Reshaping a nanobody against a bacterial sorting-domain protein

The starting design is a 119-residue nanobody that sits against the loops of a T9SS type A sorting domain-containing protein from a Rhodothermales bacterium, using its three CDRs and part of its framework. All structures and binding outcomes here come from computation, and none has been measured. Numbering runs sequentially along each chain, with no antibody scheme applied.

The target sequence, possibly one domain of the protein: MPVRTLALVCLVVLASCDTADLQNDFLEEARRAPSGVTVTNANGAIISVDDDDWRTAPLFTGKVIVEPAYPNPVSGGLVTLPIRILQFDDVTGGLFVRAFNGSNQLITLAEALDTSSPGVYTISINPGLLSAVGLHRLFLQDFLGEIVSYGDLRIE

The starting nanobody: QVQLVESGGGLVQAGGTLKLSCAASGSISSFNLLAWYRQAPGKQRELVASITSGGFTLYADSVKGRFTISKDNAENTLYLRMNSLKPEDTAVYYCKAKRRVGASYENYWGQGTQVTVSS

In silico complex, binder last:
């Protein structure tokens, strides 16, 4: 095991070395307006990277890996969000993709409910549910609404 | 530290009913999620049902309409009522509790109780 992963000691459980601060910083970044996309083609190949996209929140480090959504930009059709869950029970109660619509309401675009096992999951997102072209921030959230990751999608 | 102890398992014929209980040694109202999992021989452990502190429930497709999860905060007990049991429900059933503490989740598991459904 993860001797270095906060196996310290500094009460890795509660007062672990700035984990709470890292989580709060991640959440502040997630709340900002969309800034750019990681550009991908229809096969998932990365063309250019926006460093802020699809990073894993500190609360889920070592548990979930999110790959860039594709295609991005999207013009018609579905968007695929690839996710790897690393160990049994790393994600309980499902994963949910959400975004704010034009009325500033957080709506659910897609979900994966059976996430108790490790493995690769793909979530299919229908951008049509947003009903607007342009740049949208998508949130991947757990059953409590905790942000697992976020990234920006350009709808054309 | 919270201990979870399951009871109520046993042998039952197909079509029958069982009610599982999970007694906690401490307050269950402190947990954000309580759940039942099961593991059949040769299979991976899987979620059966969960209930949040606010009462929102989630069920695996294989048990929807047949199983009901509930909790009693005063008795610190989680329940699973299982109706219309099938042989494929045969498994060890585990109680689980999860709560957010700071920037981490605490997870507690019971020891499991065997449910066997004969055809």
């Amino acid at each position: 095991m993860p001797v270095r992963t906060l196996a310290l000691v500094c009460l890795v459980v509660l007062a672990s070395c700035d984990t709470a601060d890292l989580q709060n910083d991640f959440l502040e970044e997630a709340r900002r307006a969309p800034s750019g996309v990681t550009v991908t083609n229809a096969n998932g190949a990365i063309i250019s990277v926006d460093d802020d996209d699809w990073r894993t929140a500190p609360l889920f480090t070592g548990k979930v890996i999110v790959e860039p959504a594709y295609p991005n930009p999207v013009s018609g059709g579905l968007v695929t969000l690839p996710i790897r869950i690393l160990q049994f029970d790393d994600v309980t109660g499902g994963l949910f993709v959400r975004a704010f619509n034009g009325s500033n309401q957080l709506i659910t675009l897609a979900e994966a409910l059976d996430t108790s096992s490790p493995g690769v999951y793909t979530i299919s997102i229908n951008p049509g549910l947003l009903s607007a072209v342009g740049l949208h921030r998508l949130f991947l959230q757990d059953f409590l609404g905790e942000i697992v990751s976020y990234g920006d999608l350009r709808i054309e | 530290q919270v201990q979870l102890v399951e009871s109520g398992g046993g042998l039952v014929q197909a079509g029958g009913t069982l009610k599982l209980s999970c007694a906690a040694s401490g307050s269950i109202s402190s947990f954000n999620l309580l759940a039942w999992y099961r593991q059949a021989p040769g299979k991976q452990r899987e979620l059966v049902a969960s209930i949040t502190s606010g009462g929102f429930t989630l069920y695996a497709d294989s048990v929807k309409g047949r199983f009901t999860i509930s909790k009693d905060n005063a008795e610190n007990t989680l329940y699973l009522r299982m109706n219309s049991l099938k042989p494929e429900d045969t498994a060890v059933y585990y109680c689980k509790a999860k709560r957010r503490v700071g920037a981490s989740y605490e997870n507690y598991w019971g020891q499991g109780t065997q449910v066997t459904v004969s055809s």

The nanobody's framework residues Y37, R45 and W109 gather around target F88, while Y37 and CDR3's K96 engage target D89. In CDR1, N32 rests against target L144, and L33 against T92 and F143. CDR2 puts T52 on target F143 and L58 on G93 and L113. Further along CDR3, R100 pairs with target E146, A103 meets T19 and A20, and Y105 hydrogen-bonds to D142 while touching L59 and L144. Each step makes one or more swaps in the incumbent, the best design so far, and is compared with it.

The first step is V101->P in CDR3, and computed binding goes down. The valine has no stable contact with the target, yet the variant cannot be placed reliably. Proline restricts the backbone, so it may bend a loop whose neighboring residues do make contact.

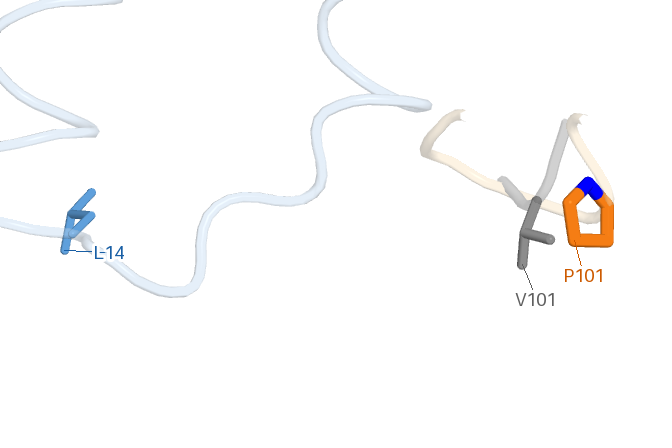
V101->P near target L14, with the old side chain in gray, the new one in orange and target residues in blue. These views use one predicted model apiece and draw its polar contacts as dashes; the description keeps to bonds found in a majority of the models.

K96->R and S104->G, both in CDR3, together score far below the incumbent. K96 forms a salt bridge with target D89, whereas S104 only grazes target L59. Arginine keeps the charge but has a bulkier tip, and glycine loosens the backbone. With the variant's position uncertain, either could be responsible.

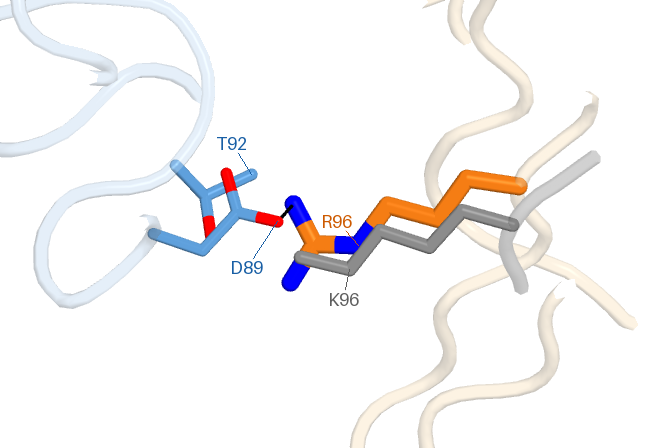
K96->R with target D89 and T92.

Pairing L58->F in CDR2 with S104->G is predicted to weaken binding. The leucine lies against target G93 and L113, and the model finds no dependable placement for the variant. Glycine at 104 is common to this step and the previous one, which makes it a suspect without proving anything.

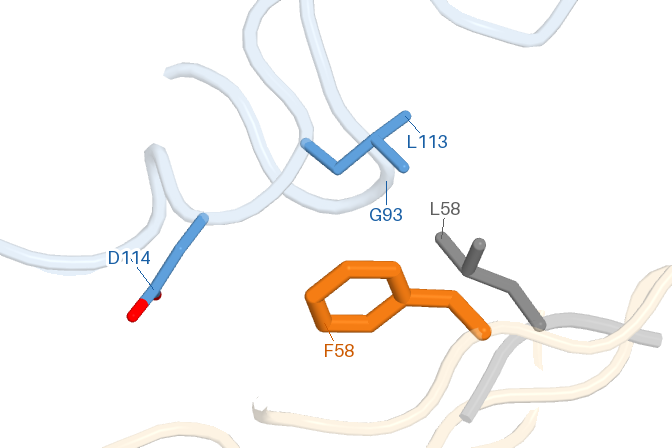
L58->F with target G93, L113 and D114.

With N32->Y in CDR1 and Y105->V in CDR3, predicted binding is greatly reduced. Both original residues touch target L144, and valine cannot supply the tyrosine's hydrogen bond to target D142. That is a plausible cost, but the docking is unresolved and the new ring at 32 could also interfere.

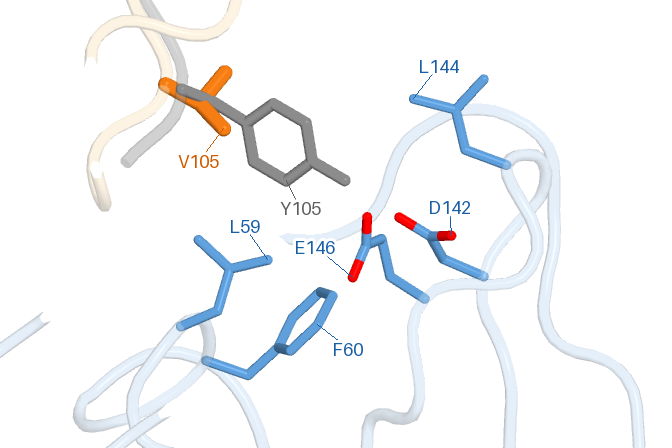
Y105->V, laid onto the earlier design's pose, with target L59, F60, D142, L144 and E146.

N32->Q and L33->F, side by side in CDR1, score above the incumbent. Glutamine keeps the contact with target L144. Phenylalanine holds on to target T92 and F143 and adds G93, which the nanobody's L58 stops touching. A flat ring can lie close to a glycine, which has no side chain in the way, though the gain belongs to the pair. Both swaps carry forward.

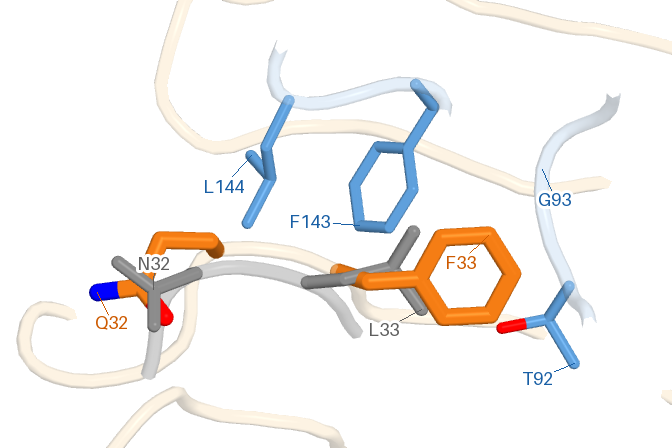
L33->F and N32->Q with target T92, G93, F143 and L144.

Next comes F33->I, and computed binding falls sharply. The ring spanning target T92, G93 and F143 is gone, and no clear binding arrangement emerges. Isoleucine is hydrophobic too, so shape probably matters: unlike phenylalanine or the original leucine, it branches right beside the backbone.

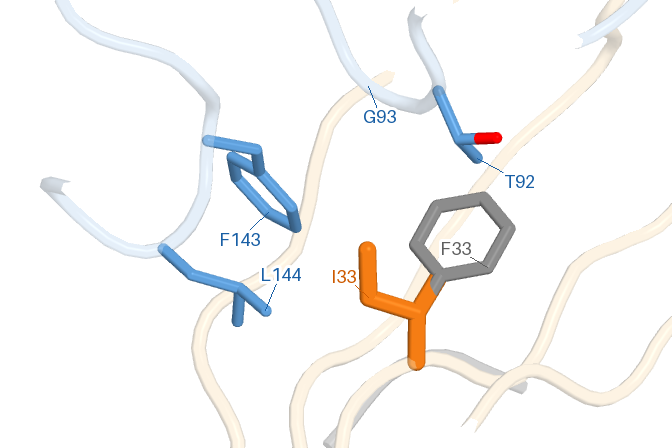
F33->I with target T92, G93, F143 and L144.

Combining F33->H with A103->W is expected to hurt a great deal. Histidine offers the same patch a smaller, more polar ring, while tryptophan adds bulk where CDR3's alanine meets target T19 and A20. The model cannot settle on a complex, and the two effects cannot be separated.

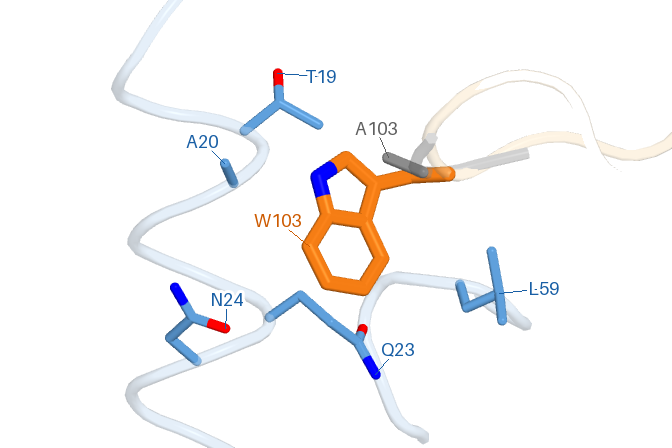
A103->W with target T19, A20, Q23, N24 and L59.

T52->Y in CDR2 is predicted to strengthen binding substantially. Threonine touches only target F143. Tyrosine keeps that contact, reaches target G93 and hydrogen-bonds to its backbone, apparently serving both an aromatic neighbor and an exposed polar group.

The surrounding interface shifts too. The nanobody's Q32 gains target F143, its F56 gains L113 and its L58 gains D114, while Y37 loses its hydrogen bond to target D89 and A103 leaves target T19. Y52 joins the incumbent.

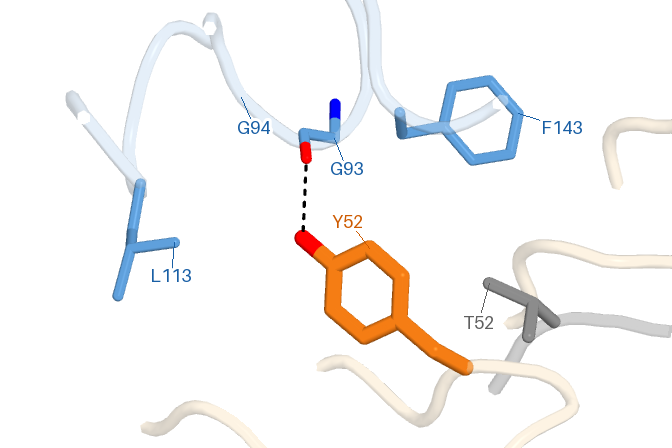
T52->Y with target G93, G94, L113 and F143.

After R100->V in CDR3, predicted binding is reduced. Both side chains touch target L144, but only arginine forms the salt bridge to target E146. The charge pair seems to contribute something that nonpolar contact alone does not.

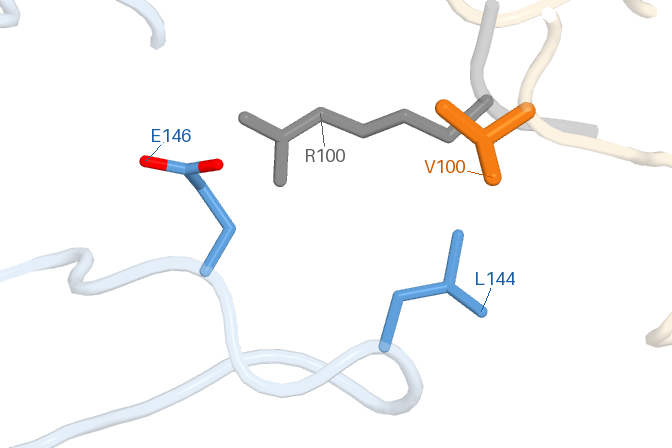
R100->V with target L144 and E146.

Y52->L scores far below the incumbent. Leucine loses target G93, hydrogen bond included, and just brushes F143. The nanobody's Y37 recovers its hydrogen bond to target D89, but that does not appear to compensate.

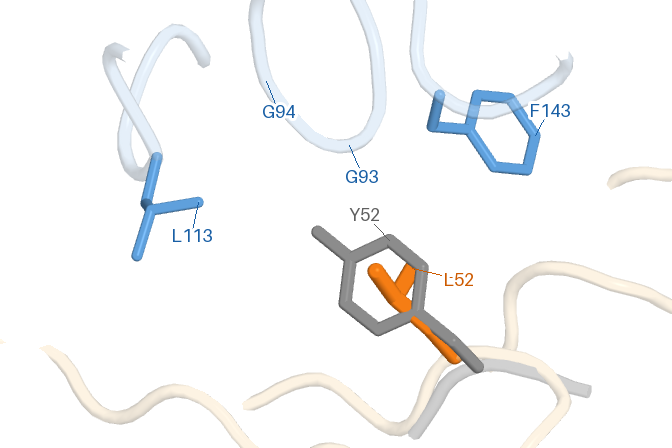
Y52->L with target G93, G94, L113 and F143.

With Y52->I, computed binding drops steeply. Isoleucine stays against target F143 but misses G93, and the contacts that Q32, F56 and L58 gained with the tyrosine disappear. Threonine, leucine and isoleucine all fall short here, suggesting that the position needs tyrosine's reach, ring or hydroxyl, and perhaps all of them.

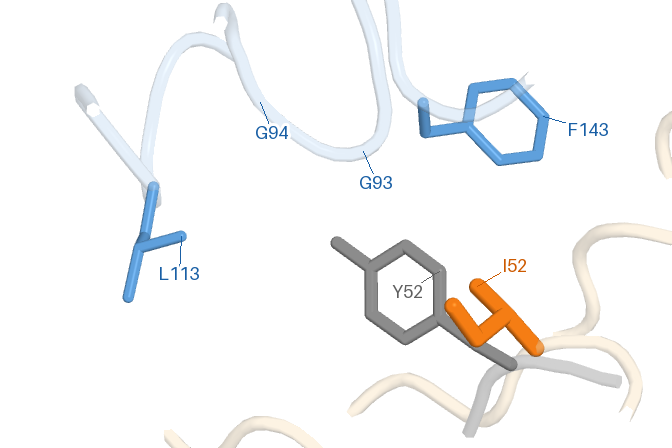
Y52->I with target G93, G94, L113 and F143.

L58->P and Y105->W together are predicted to weaken binding severely, and the variant's placement is unreliable. Proline replaces a leucine lying against target L113 and D114 and may distort the CDR2 strand. Tryptophan lacks the hydroxyl that tyrosine can offer target D142. Either is a possible cause.

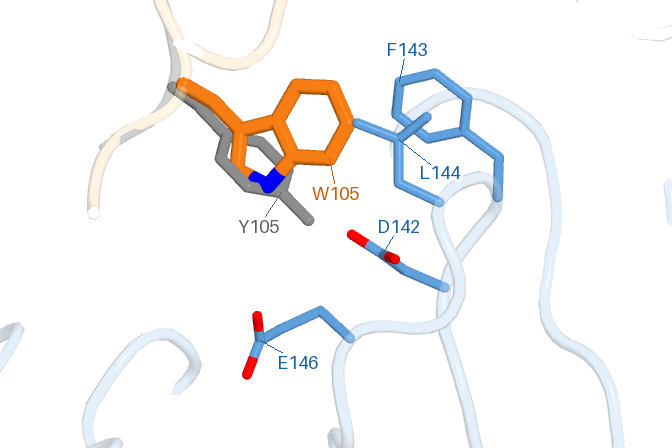
Y105->W, laid onto the earlier design's pose, with target D142, F143, L144 and E146.

Y105->K on its own is expected to hurt badly. Lysine could in principle pair with target D142, the tyrosine's hydrogen-bond partner, but the model finds no convincing complex. A complementary charge on a flexible chain seems a poor substitute for a polar group held on a rigid ring.

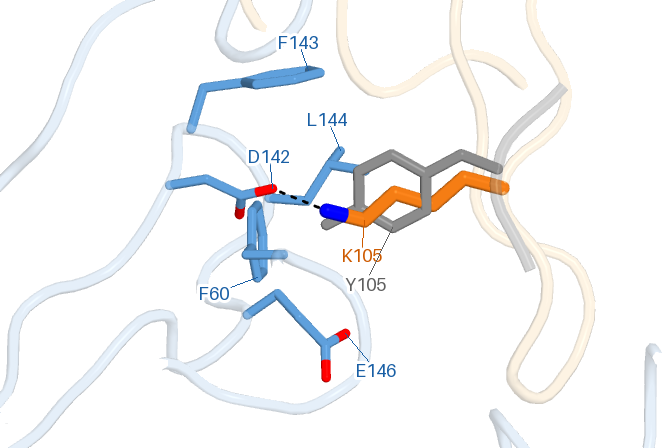
Y105->K with target F60, D142, F143, L144 and E146.

For F33->S with A103->M, predicted binding is much reduced. Serine is too small to cover target T92, G93 and F143 as the ring does, and methionine lengthens a residue that now only skims target A20. Losing the ring would fit the isoleucine result, but with two swaps and an uncertain structure, that remains an inference.

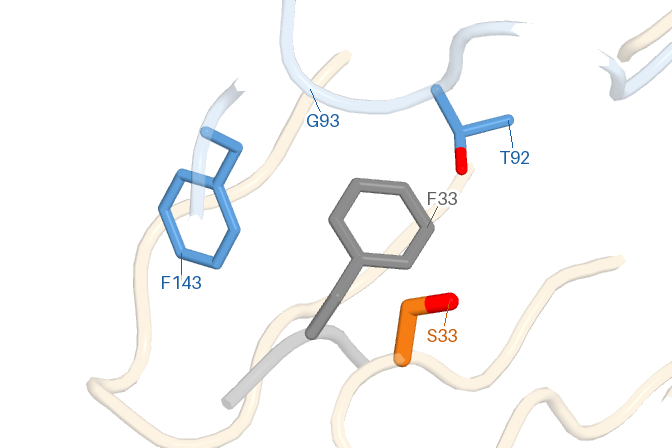
F33->S with target T92, G93 and F143.

L58->F, this time alone, leaves predicted binding essentially unchanged. Phenylalanine touches target L113 and D114 just as leucine does, so the extra bulk seems tolerated without adding anything. This casts more suspicion on S104->G in the earlier pair, although the incumbent has changed since then. Leucine stays.

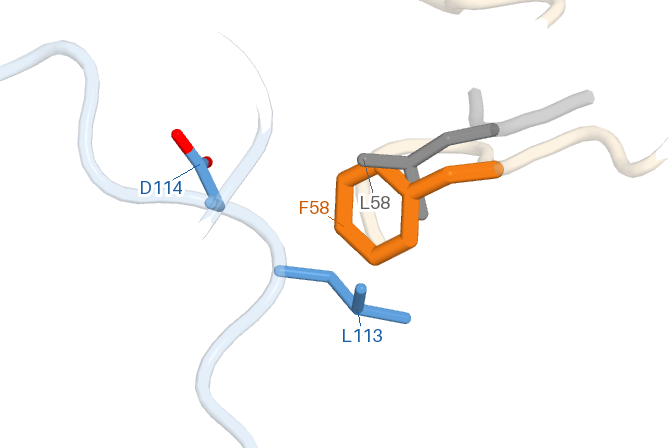
L58->F with target L113 and D114.

With K98->L in CDR3, computed binding goes up. Lysine lies against target T92 and F143 and hydrogen-bonds to T92. Leucine keeps both neighbors and gives up the bond. It may simply cost less to bury a nonpolar side chain than a charged one beside F143. L98 enters the incumbent.

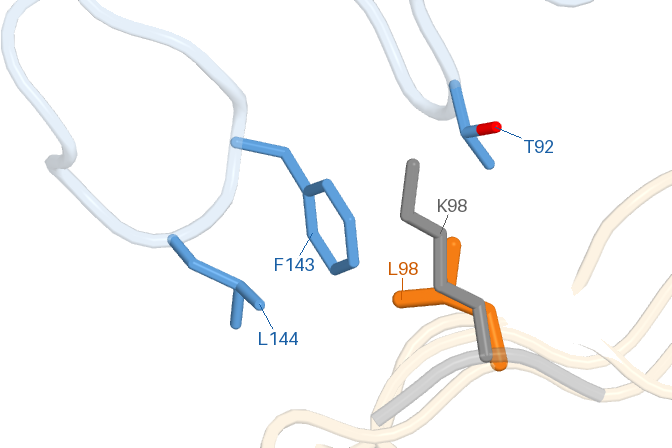
K98->L with target T92, F143 and L144.

Y105->H scores below the incumbent. Histidine still touches target L144, but the hydrogen bond to D142 is lost, as is the salt bridge from the nanobody's R100 to target E146. The shorter ring probably cannot reach as far as tyrosine's hydroxyl, and the change seems to unsettle the nearby loop.

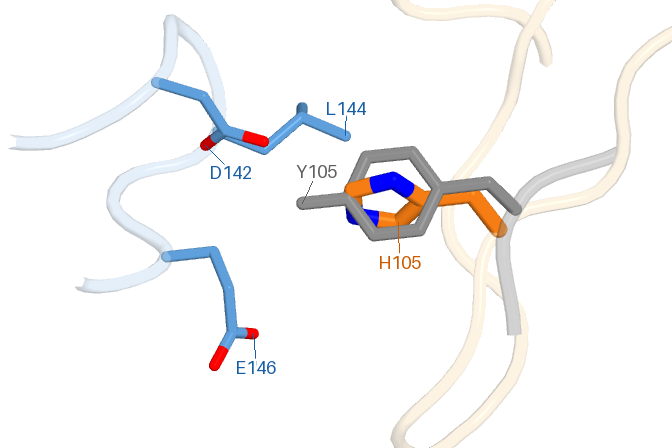
Y105->H with target D142, L144 and E146.

The best design overall carries N32->Q, L33->F, T52->Y and K98->L. It scores far above the start, and its interface is predicted with confidence.

Its sequence is: QVQLVESGGGLVQAGGTLKLSCAASGSISSFQFLAWYRQAPGKQRELVASIYSGGFTLYADSVKGRFTISKDNAENTLYLRMNSLKPEDTAVYYCKALRRVGASYENYWGQGTQVTVSS

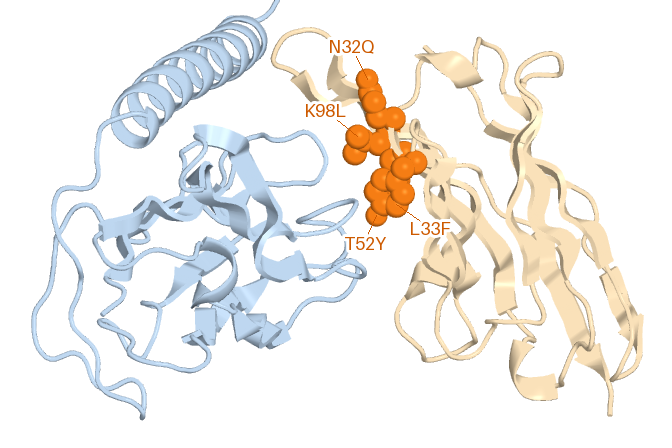
The final complex, with the target in pale blue, the nanobody in pale orange and the side chains that differ from the start as orange spheres.

The predictions favor a binder that covers target T92, G93 and F143 with well-fitted, largely nonpolar side chains: phenylalanine at 33, leucine at 98 and tyrosine at 52, which also hydrogen-bonds to the G93 backbone. Glutamine at 32 borders this patch at target F143 and L144, though its own contribution is not isolated. Leucine and phenylalanine serve about equally at 58, against target L113 and D114.

Around that core, the predictions favor specific polar partners, with tyrosine at 105 for target D142 and arginine at 100 for target E146. The best design also retains lysine at 96, which pairs with target D89 and hydrogen-bonds to T92, and the framework's Y37, R45 and W109 around target F88.

The modelled results argue against isoleucine at 33, aliphatic side chains at 52, valine at 100, proline at 101 and replacing the tyrosine at 105. Arginine at 96, tyrosine at 32, histidine or serine at 33, proline at 58, bulk at 103 and glycine at 104 also deserve caution, though each appears only in paired swaps that score lower.